# Reading a nanobody interface, one trial at a time

Our starting design is a 117-residue nanobody that sits against the acidic loops and neighbouring strands of a DUF3885 domain-containing protein from Alphaproteobacteria.

Target: MNQFQDLWARFHEGHRPIGYRLRQGGAANWVRFHSLPESKRYAETDEERGIILRRQNALAAELFASDPCWLVQTHWTTPDGVIDVADQNDPFAATRQFNLEPAFAYVDDEDEDDEDPSSWRVHAGVTRWTDRVFDELLADIAEDRAGFTLWMSEATGSVFAPYDGGVDLFLAEAEQVAALKAKYRQWLSSHASGL

Starting design: DVQLVESGGGVVQPGGSLRLSCVASGYTVSALVVGWYRQAPGKEREKVAHIVTEDNPHYADSAKGRFTISRDESKNTVYLQMNSLRPEDTAAYYCRAQRKINGKKYWGQGTLVTVSS

Structure prediction before any mutation:
């Protein structure tokens, strides 16, 4: 029995370990922060890349400090269930040093393609958030070059899920949402939905 | 941001052959799983073949033995060689790419194949 699978079920039963799936599935205590001013999606300069990394590291520190967390990647697989690692696009390259192991797999029954539903494999490993340790991975995620990646607190199940426009957070308590919104007000979306 | 452009469709007699091409841009074909799908008028779209690596093609039962999927990395192109064509192969043929890294799907605009005398 895989330790991560049990933890995920305890905190997030009924959800898939992918940030947008948690959001669309109604996972509790969601908040989104953007990674660049004016909700810009992609960095064009080194200064902007620095802003993305600074903002994301600050948010991760709020969730994890130095406590144990799980780094999680979800990878698409072919229908035969083999993860094909092409020479030029190894989906595990950015996370190889973090010792992720296979945790569980699922078939996506919400896929629009009835004849060829997607198969997904979840890999996870225990780590601790240290400032800047994940910068290369965060940069790849921000440029849409990494597979779906999130971190989950071992103790609380709080989730830090960066993507190419910002970060989705799923916090243990509503009070934490309010506190982070107040502290990082300038990073919130001006859109009424919070997106 | 994958774009796919199909070509090679046309009208052919039963027993004939056609080669469809799907030119990809935005990503190398080695980073994609590329497949061919078809849709005849009034029918659901169905898978014909897909290719994961040069040595790992997959075919629907209706295509086995008659169709060959292949890719050419130097031209960033995936081909479907269709031999021994039959009237029931008449359909719009679509290329679909799926990114290996995150499973996002992209469709081409299609190319028409008509098999008739």
């Amino acid at each position: 029995m895989n330790q991560f699978q049990d933890l995920w079920a305890r905190f997030h039963e009924g959800h898939r370990p992918i940030g947008y799936r948690l959001r669309q599935g109604g996972a509790a205590n969601w908040v989104r922060f953007h990674s660049l001013p004016e909700s810009k999606r992609y960095a064009e300069t080194d200064e902007e890349r620095g802003i993305i990394l600074r903002r994301q590291n600050a948010l991760a520190a709020e969730l994890f400090a130095s406590d144990p967390c799980w780094l999680v990647q979800t990878h698409w697989t072919t229908p035969d269930g083999v993860i094909d690692v092409a020479d030029q696009n190894d989906p595990f390259a950015a996370t190889r040093q973090f010792n992720l192991e296979p945790a569980f797999a699922y078939v996506d029954d919400e896929d629009e393609d009835d004849e060829d539903p997607s198969s997904w494999r979840v890999h996870a490993g225990v780590t601790r958030w240290t400032d800047r340790v994940f910068d290369e991975l965060l940069a790849d995620i921000a440029e849409d070059r990494a597979g779906f990646t999130l971190w989950m607190s071992e103790a609380t199940g709080s989730v830090f899920a960066p993507y190419d426009g910002g970060v989705d957070l799923f916090l243990a308590e509503a009070e934490q949402v309010a506190a982070l919104k107040a502290k990082y007000r300038q990073w919130l979306s001006s859109h009424a939905s919070g997106l | 941001d994958v774009q796919l452009v199909e070509s090679g469709g046309g009208v052919v007699q039963p027993g004939g052959s056609l080669r469809l091409s799907c030119v990809a841009s935005g990503y190398t074909v080695s980073a994609l799983v590329v497949g061919w799908y078809r849709q005849a008028p009034g029918k659901e779209r169905e898978k014909v073949a897909h290719i994961v690596t040069e040595d790992n093609p997959h075919y629907a039962d209706s295509a086995k033995g008659r169709f060959t999927i292949s890719r050419d990395e130097s031209k960033n192109t995936v081909y479907l060689q269709m031999n021994s064509l039959r009237p029931e192969d008449t359909a719009a043929y679509y290329c679909r790419a799926q990114r290996k890294i995150n499973g996002k799907k992209y469709w081409g605009q299609g190319t028409l194949v008509t098999v008739s005398s």

Every structure and outcome here is computed; none is measured. Numbering runs sequentially along each chain, without an antibody scheme.

The binder's CDR3 pairs Arg96, Arg99, Lys100 and Lys105 with target aspartates, while Ile101 and Asn102 rest on target Pro91, Ala146 and Phe148. From CDR1 and CDR2, Val33, His50 and Val52 cover target Trp76, Thr78 and Pro79. Framework Tyr37 and Lys47 meet target Asp116.

Each trial makes one or more replacements in the binder and is compared with the template, the best design so far.

## Trial 1: p.Thr53Asn

Thr53 in CDR2 just grazes target Asp84. Is predicted binding diminished in p.Thr53Asn?

No, it is enhanced, and this variant becomes the template. Asn53 settles against Asp84, probably because its amide reaches farther than threonine's hydroxyl and suits a carboxylate neighbour.

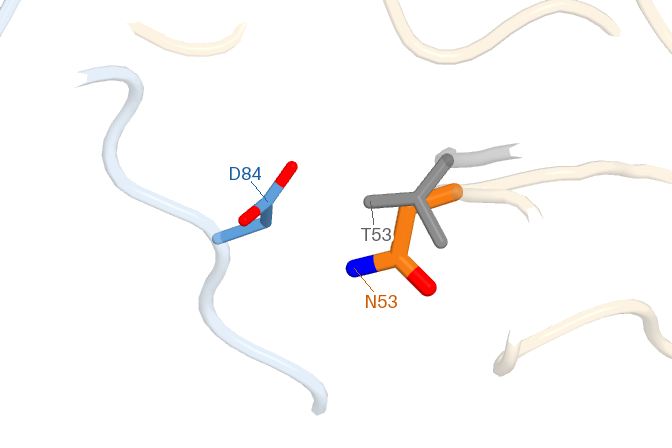
The p.Thr53Asn replacement beside target Asp84, with the old side chain gray, the new one orange and target residues blue. These views use one predicted model apiece and draw its polar contacts as dashes; only those that persist from model to model count as bonds in the text.

## Trial 2: p.Lys100Met

Lys100 in CDR3 lies against target Asp84 and forms a salt bridge with it. Would p.Lys100Met be a stronger or a weaker candidate?

Much weaker, the prediction says, and no reliable pose emerges. Methionine offers similar length without charge, which suggests that the salt bridge matters.

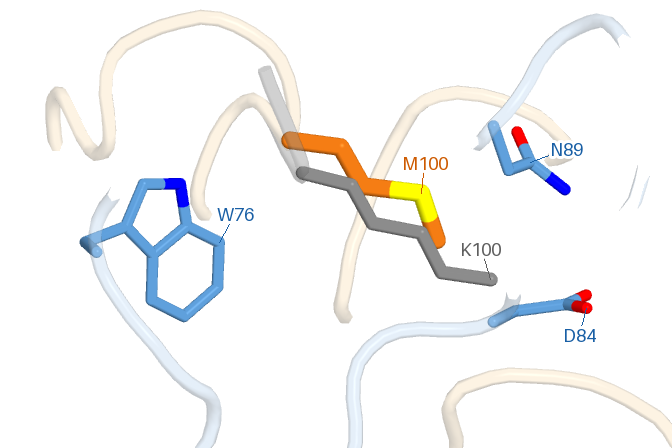
The p.Lys100Met replacement with target Trp76, Asp84 and Asn89.

## Trial 3: p.Thr28Asp

Thr28 in CDR1 has no lasting contact with the target. Would p.Thr28Asp count as affinity-maturing?

No, predicted affinity stays flat, and we keep the template. Asp28 is equally unengaged, so its charge is presumably too remote to matter. Contacts come and go elsewhere without net benefit.

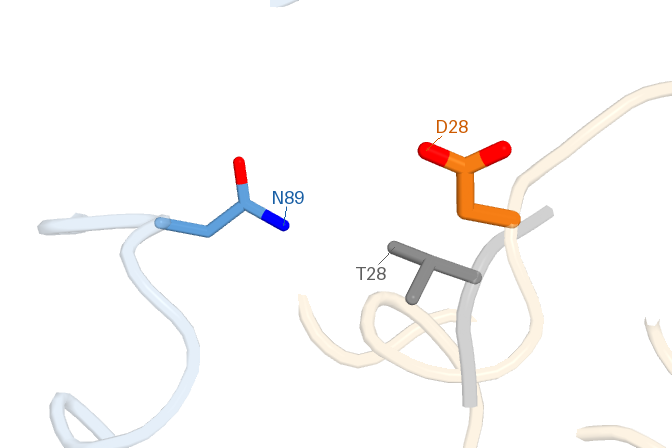
The p.Thr28Asp replacement with target Asn89.

## Trial 4: p.Ser30Lys

Ser30 in CDR1 now only brushes target Asp84 and Gln88. How would you describe the impact of p.Ser30Lys?

Positive for predicted binding, so we carry it forward. Lys30 lies against target Asp87, and binder Lys100 gains a salt bridge to that residue and contact with target Trp76. Binder Arg45 loses its bridge to target Glu115, but a long, positive side chain at this acidic loop seems worth the exchange.

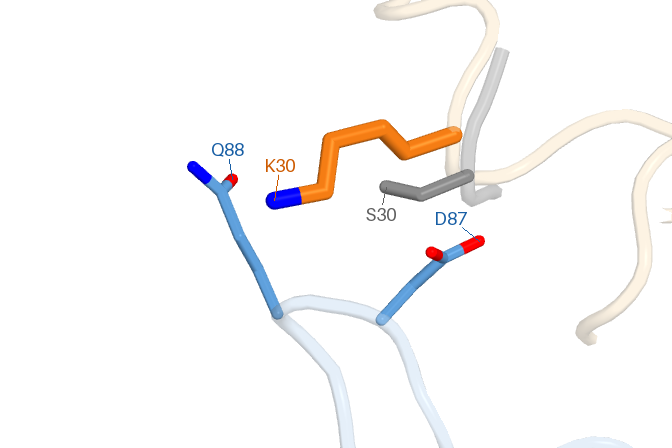
The p.Ser30Lys replacement with target Asp87 and Gln88.

## Trial 5: p.Arg96Gln/p.Ile101Leu/p.Lys105Met

In CDR3, Arg96 and Lys105 form salt bridges with target Asp116 and Asp111 respectively, while Ile101 rests on target Ala146. True or false: replacing all three this way costs some binding.

True, binding is predicted to fall. The binder adopts a different pose, with Gln96 and Met105 disengaged and Leu101 against target Val85, Gln88, Ala146 and Gly147. The lost charges are plausible culprits, though this trial cannot separate the replacements.

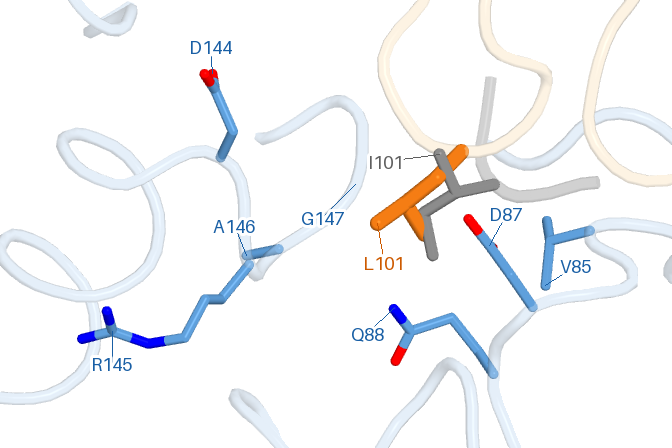
The p.Ile101Leu replacement with target residues including Val85, Gln88, Ala146 and Gly147.

## Trial 6: p.Val52Tyr/p.Arg99His

Val52 in CDR2 rests on target Thr78. Arg99 in CDR3 holds target Asp144 through a salt bridge and a hydrogen bond to its backbone. Does this pair of replacements diminish binding?

Yes, severely in the prediction, which finds no dependable pose. Tyrosine may crowd a site that fits valine, and the shorter, mostly neutral histidine may fail to hold Asp144. Either could be responsible.

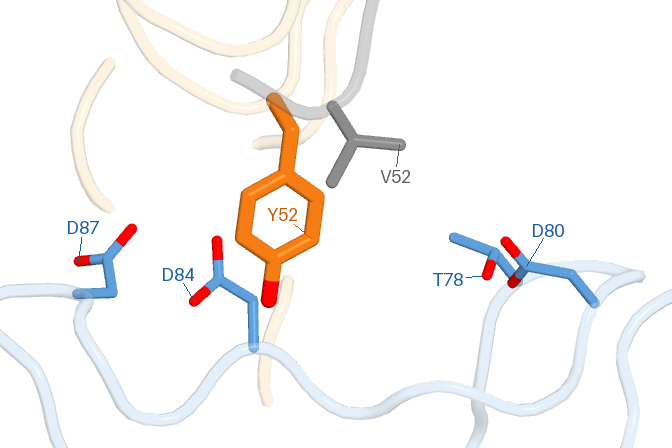
The p.Val52Tyr replacement with target Thr78, Asp80, Asp84 and Asp87.

## Trial 7: p.Tyr27Val/p.Arg99Asn

Tyr27 in CDR1 makes no consistent target contact, while Arg99 grips target Asp144. Is this variant a stronger or a weaker candidate?

Far weaker, by prediction, with no trustworthy placement. Losing Arg99 is the common thread with the previous trial, but removing the tyrosine ring could also unsettle CDR1.

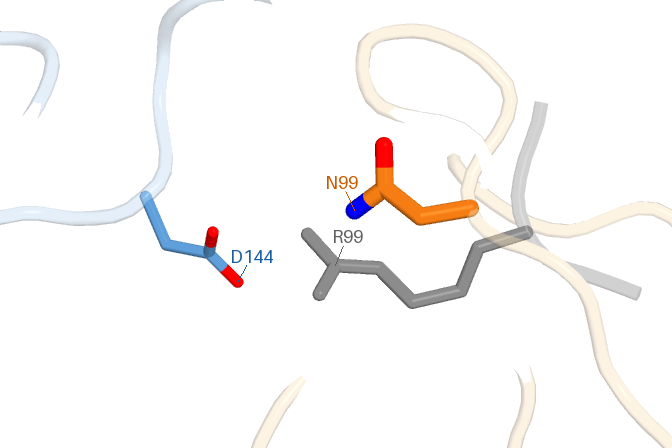
The p.Arg99Asn replacement with target Asp144.

## Trial 8: p.Ile101Pro

Ile101 in CDR3 sits on target Ala146. Would p.Ile101Pro mature affinity?

No, it sharply erodes predicted affinity and leaves the pose uncertain. Proline restricts the backbone and removes its amide hydrogen, so it may distort the loop that presents the binder's Arg99 and Lys100.

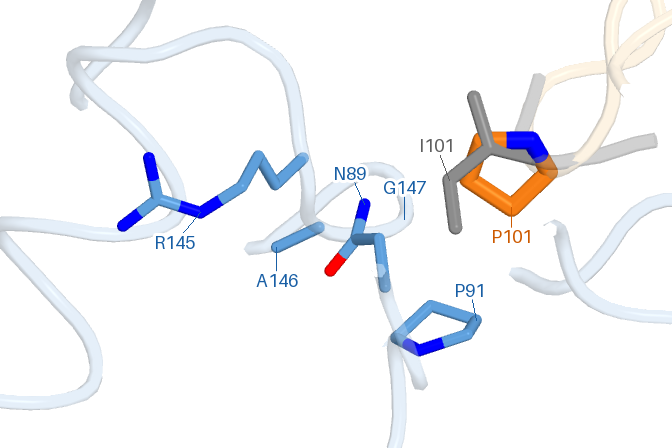
The p.Ile101Pro replacement with target Asn89, Pro91, Arg145, Ala146 and Gly147.

## Trial 9: p.Asn53Phe

In the current template, Asn53 touches target Asp84 only lightly. What impact would you expect from p.Asn53Phe?

Strongly negative, according to the model, which cannot place the binder with confidence. A bulky nonpolar ring probably fits poorly beside the carboxylate and offers it no hydrogen bond.

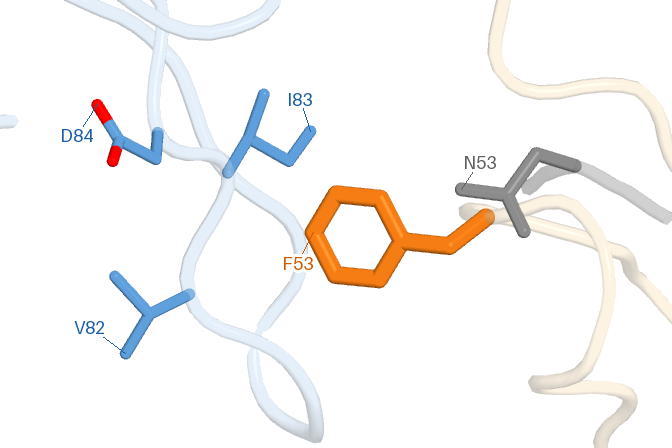
The p.Asn53Phe replacement with target Val82, Ile83 and Asp84.

## Trial 10: p.Leu32Pro

Leu32 in CDR1 has no regular contact with the target. True or false: p.Leu32Pro costs the binder some binding.

True, the predicted loss is large, and no convincing pose remains. Direct contacts do not explain it. Proline may reshape CDR1 and displace the neighbouring Lys30 and Val33.

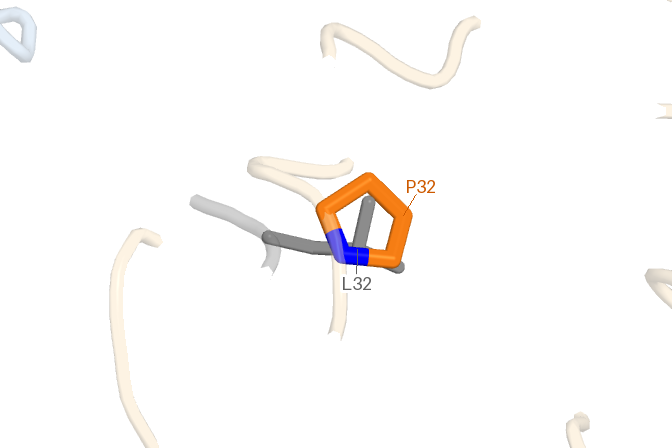
The p.Leu32Pro replacement, with no target residue near enough to draw.

## Trial 11: p.Arg96Lys/p.Gln98Ile

Arg96 pairs with target Asp116. Gln98, also in CDR3, lies on target Trp76 and hydrogen-bonds to target Ser118. Is binding diminished in this variant?

No, it is predicted to be enhanced, and both replacements enter the template. Lys96 bridges target Asp113 as well as Asp116, while Ile98 gives up the hydrogen bond and nestles against Trp76 and Asp116. Binder Arg45 regains target Glu115, and Lys30 adds a backbone hydrogen bond with target Asn89. Keeping the charge while placing a hydrophobic group on the tryptophan plausibly helps, but the credit belongs to the pair.

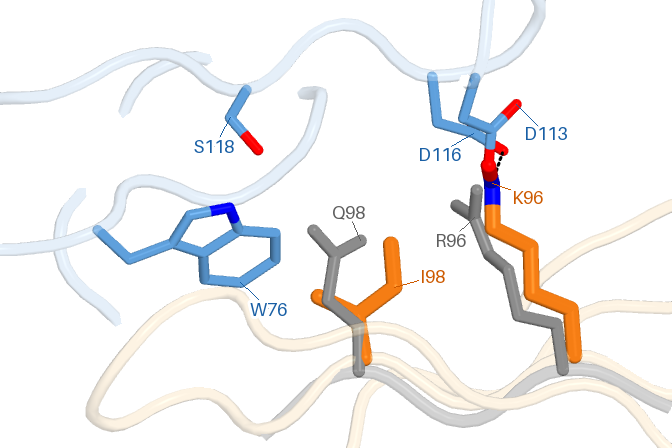
The p.Arg96Lys/p.Gln98Ile replacements with target Trp76, Asp113, Asp116 and Ser118.

## Trial 12: p.Thr28Ser/p.Ala31Ser/p.Pro57Ile

Thr28 in CDR1 and Pro57 in CDR2 stand clear of the target, and Ala31 in CDR1 skims target Asn89. Do these replacements make a stronger or a weaker candidate?

Stronger, the model suggests, so all three are kept. Ser31 still only skims Asn89, and Ser28 and Ile57 remain unengaged, so their own contacts do not explain the gain. Elsewhere, binder Lys105 gains a salt bridge to target Asp113, while binder Glu54 comes near the like-charged target Asp87. A subtle change in loop shape may be at work.

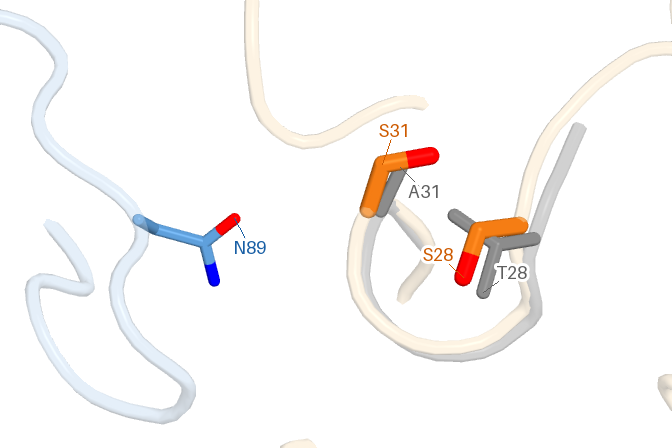
The p.Thr28Ser/p.Ala31Ser replacements with target Asn89.

## Trial 13: p.Lys105Leu

Lys105 now forms salt bridges with target Asp111 and Asp113, and hydrogen bonds with target Ser118 and the Asp116 backbone. Would p.Lys105Leu be an affinity-maturing change?

No, predicted affinity drops steeply. Leu105 keeps none of these contacts, and the bridge from binder Arg45 to target Glu115 also goes. Like methionine in trial 5, leucine lacks the charged, hydrogen-bonding tip that this acidic cluster appears to need.

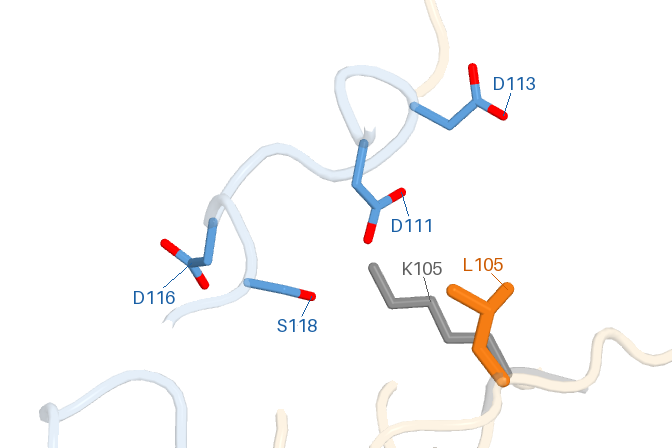
The p.Lys105Leu replacement with target Asp111, Asp113, Asp116 and Ser118.

## Trial 14: p.Asn53Lys/p.Arg99Asp

Asn53 now hydrogen-bonds to target Asp84 and rests on target Ala86, while Arg99 still holds target Asp144. How would you describe the combined impact of these replacements?

Negative for computed binding. Lys53 forms a salt bridge with Asp84 and contacts target Asp87, but Asp99 loses Asp144 and merely grazes target Trp76. Binder Ile101 also leaves target Ala146 and Gly147. Reversing the charge that faced Asp144 probably outweighs any benefit from lysine, although neither replacement is tested alone.

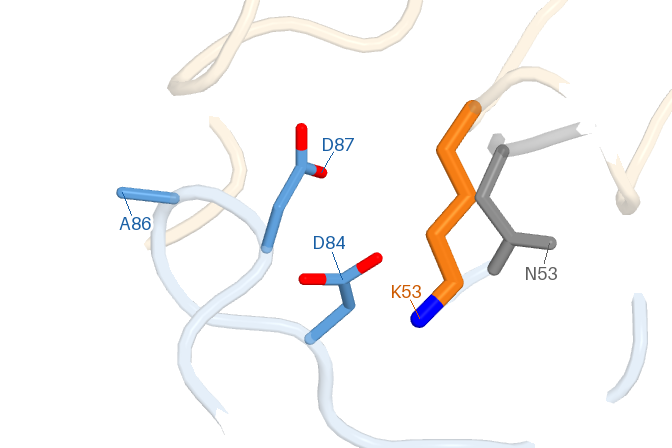
The p.Asn53Lys replacement with target Asp84, Ala86 and Asp87.

## Trial 15: p.Glu54Asp

Glu54 in CDR2 sits near target Asp87, negative beside negative. True or false: p.Glu54Asp costs some binding.

False, predicted binding is retained at about the same level, and the template stands. The shorter Asp54 withdraws from Asp87 and finds no new partner, suggesting that the repulsion costs little.

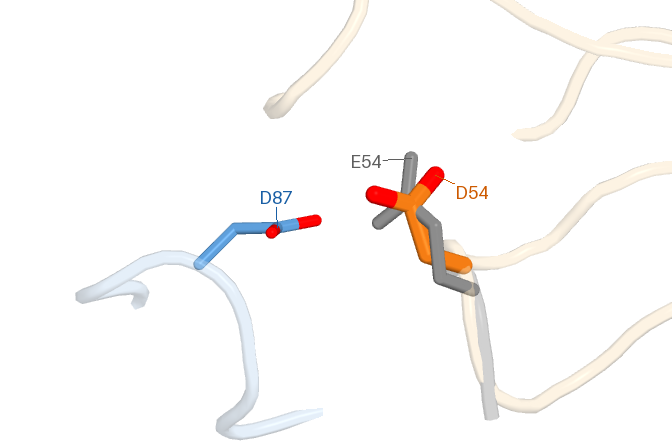
The p.Glu54Asp replacement with target Asp87.

## Trial 16: p.Lys96His

Lys96 bridges target Asp113 and Asp116. Is binding diminished in p.Lys96His?

Yes, the predicted decline is large. His96 holds neither aspartate, and binder Tyr37 and Arg45 lose their contacts with target Glu115. Arginine and lysine both engage this site, whereas glutamine and histidine do not, which points to a need for reach and a full positive charge.

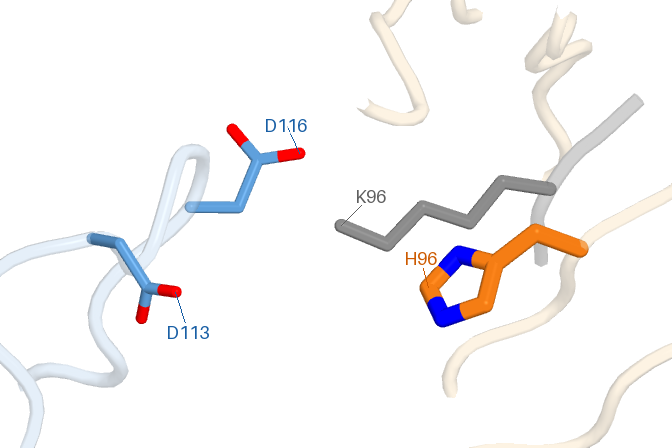
The p.Lys96His replacement with target Asp113 and Asp116.

## Trial 17: p.Val34Ile

Val34 in CDR1 has no persistent target contact. Would p.Val34Ile be a stronger or a weaker candidate?

Neither; it is modelled as equivalent, and the template is unchanged. Ile34 also stays off the target, and binder Asn53 loses contact with target Ala86 at no evident cost. The extra carbon seems easily accommodated.

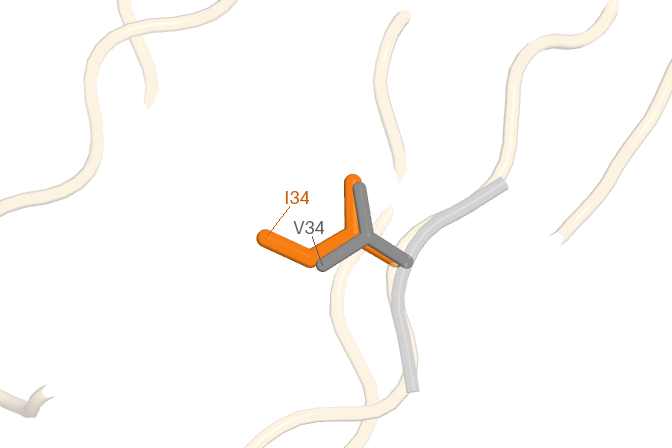
The p.Val34Ile replacement, with no target residue within drawing range.

## What does this target want?

The best design overall comes from trial 12 and carries p.Thr28Ser/p.Ser30Lys/p.Ala31Ser/p.Thr53Asn/p.Pro57Ile/p.Arg96Lys/p.Gln98Ile. It is predicted to bind far better than the starting design, with a confidently modelled interface.

Final design: DVQLVESGGGVVQPGGSLRLSCVASGYSVKSLVVGWYRQAPGKEREKVAHIVNEDNIHYADSAKGRFTISRDESKNTVYLQMNSLRPEDTAAYYCKAIRKINGKKYWGQGTLVTVSS

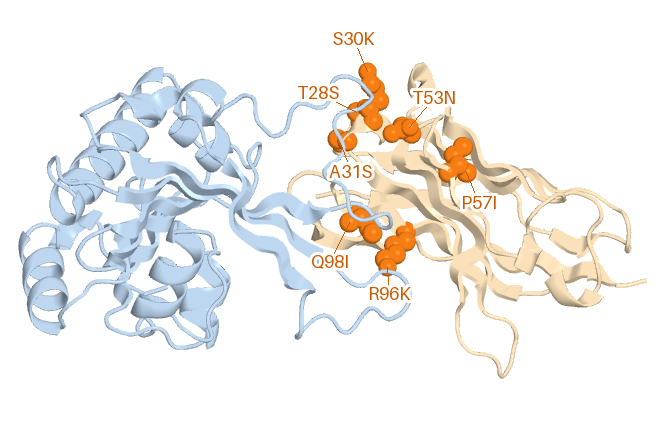
The final complex, with the target pale blue, the binder pale orange and side chains that differ from the start as orange spheres.

Above all, the predictions favor long, positive side chains facing the target's acidic loops. Binder Lys96 serves target Asp113 and Asp116, Lys100 serves Asp84, and Lys105 serves Asp111 and Asp113, each supported by a single replacement. So is Lys30, beside target Asp87. Arg99 at target Asp144 also looks important, though it is only ever changed in combination. Framework Arg45, Lys47 and Arg71 extend the pattern to target Glu115, Asp116 and Asp87, but remain untested.

Between these charges, the favored design places compact hydrophobic residues: Val33 and Ile98 on target Trp76, Val52 on target Thr78, and Ile101 on target Ala146 and Gly147. At binder position 53, the predictions favor a polar side chain such as asparagine beside target Asp84.

Binder positions 28, 34 and 54 tolerate the modest changes tried. The predictions argue against removing the CDR3 positive charges, putting an aromatic ring at position 53, or introducing proline at 32 or 101, even where the original residue never holds the target directly.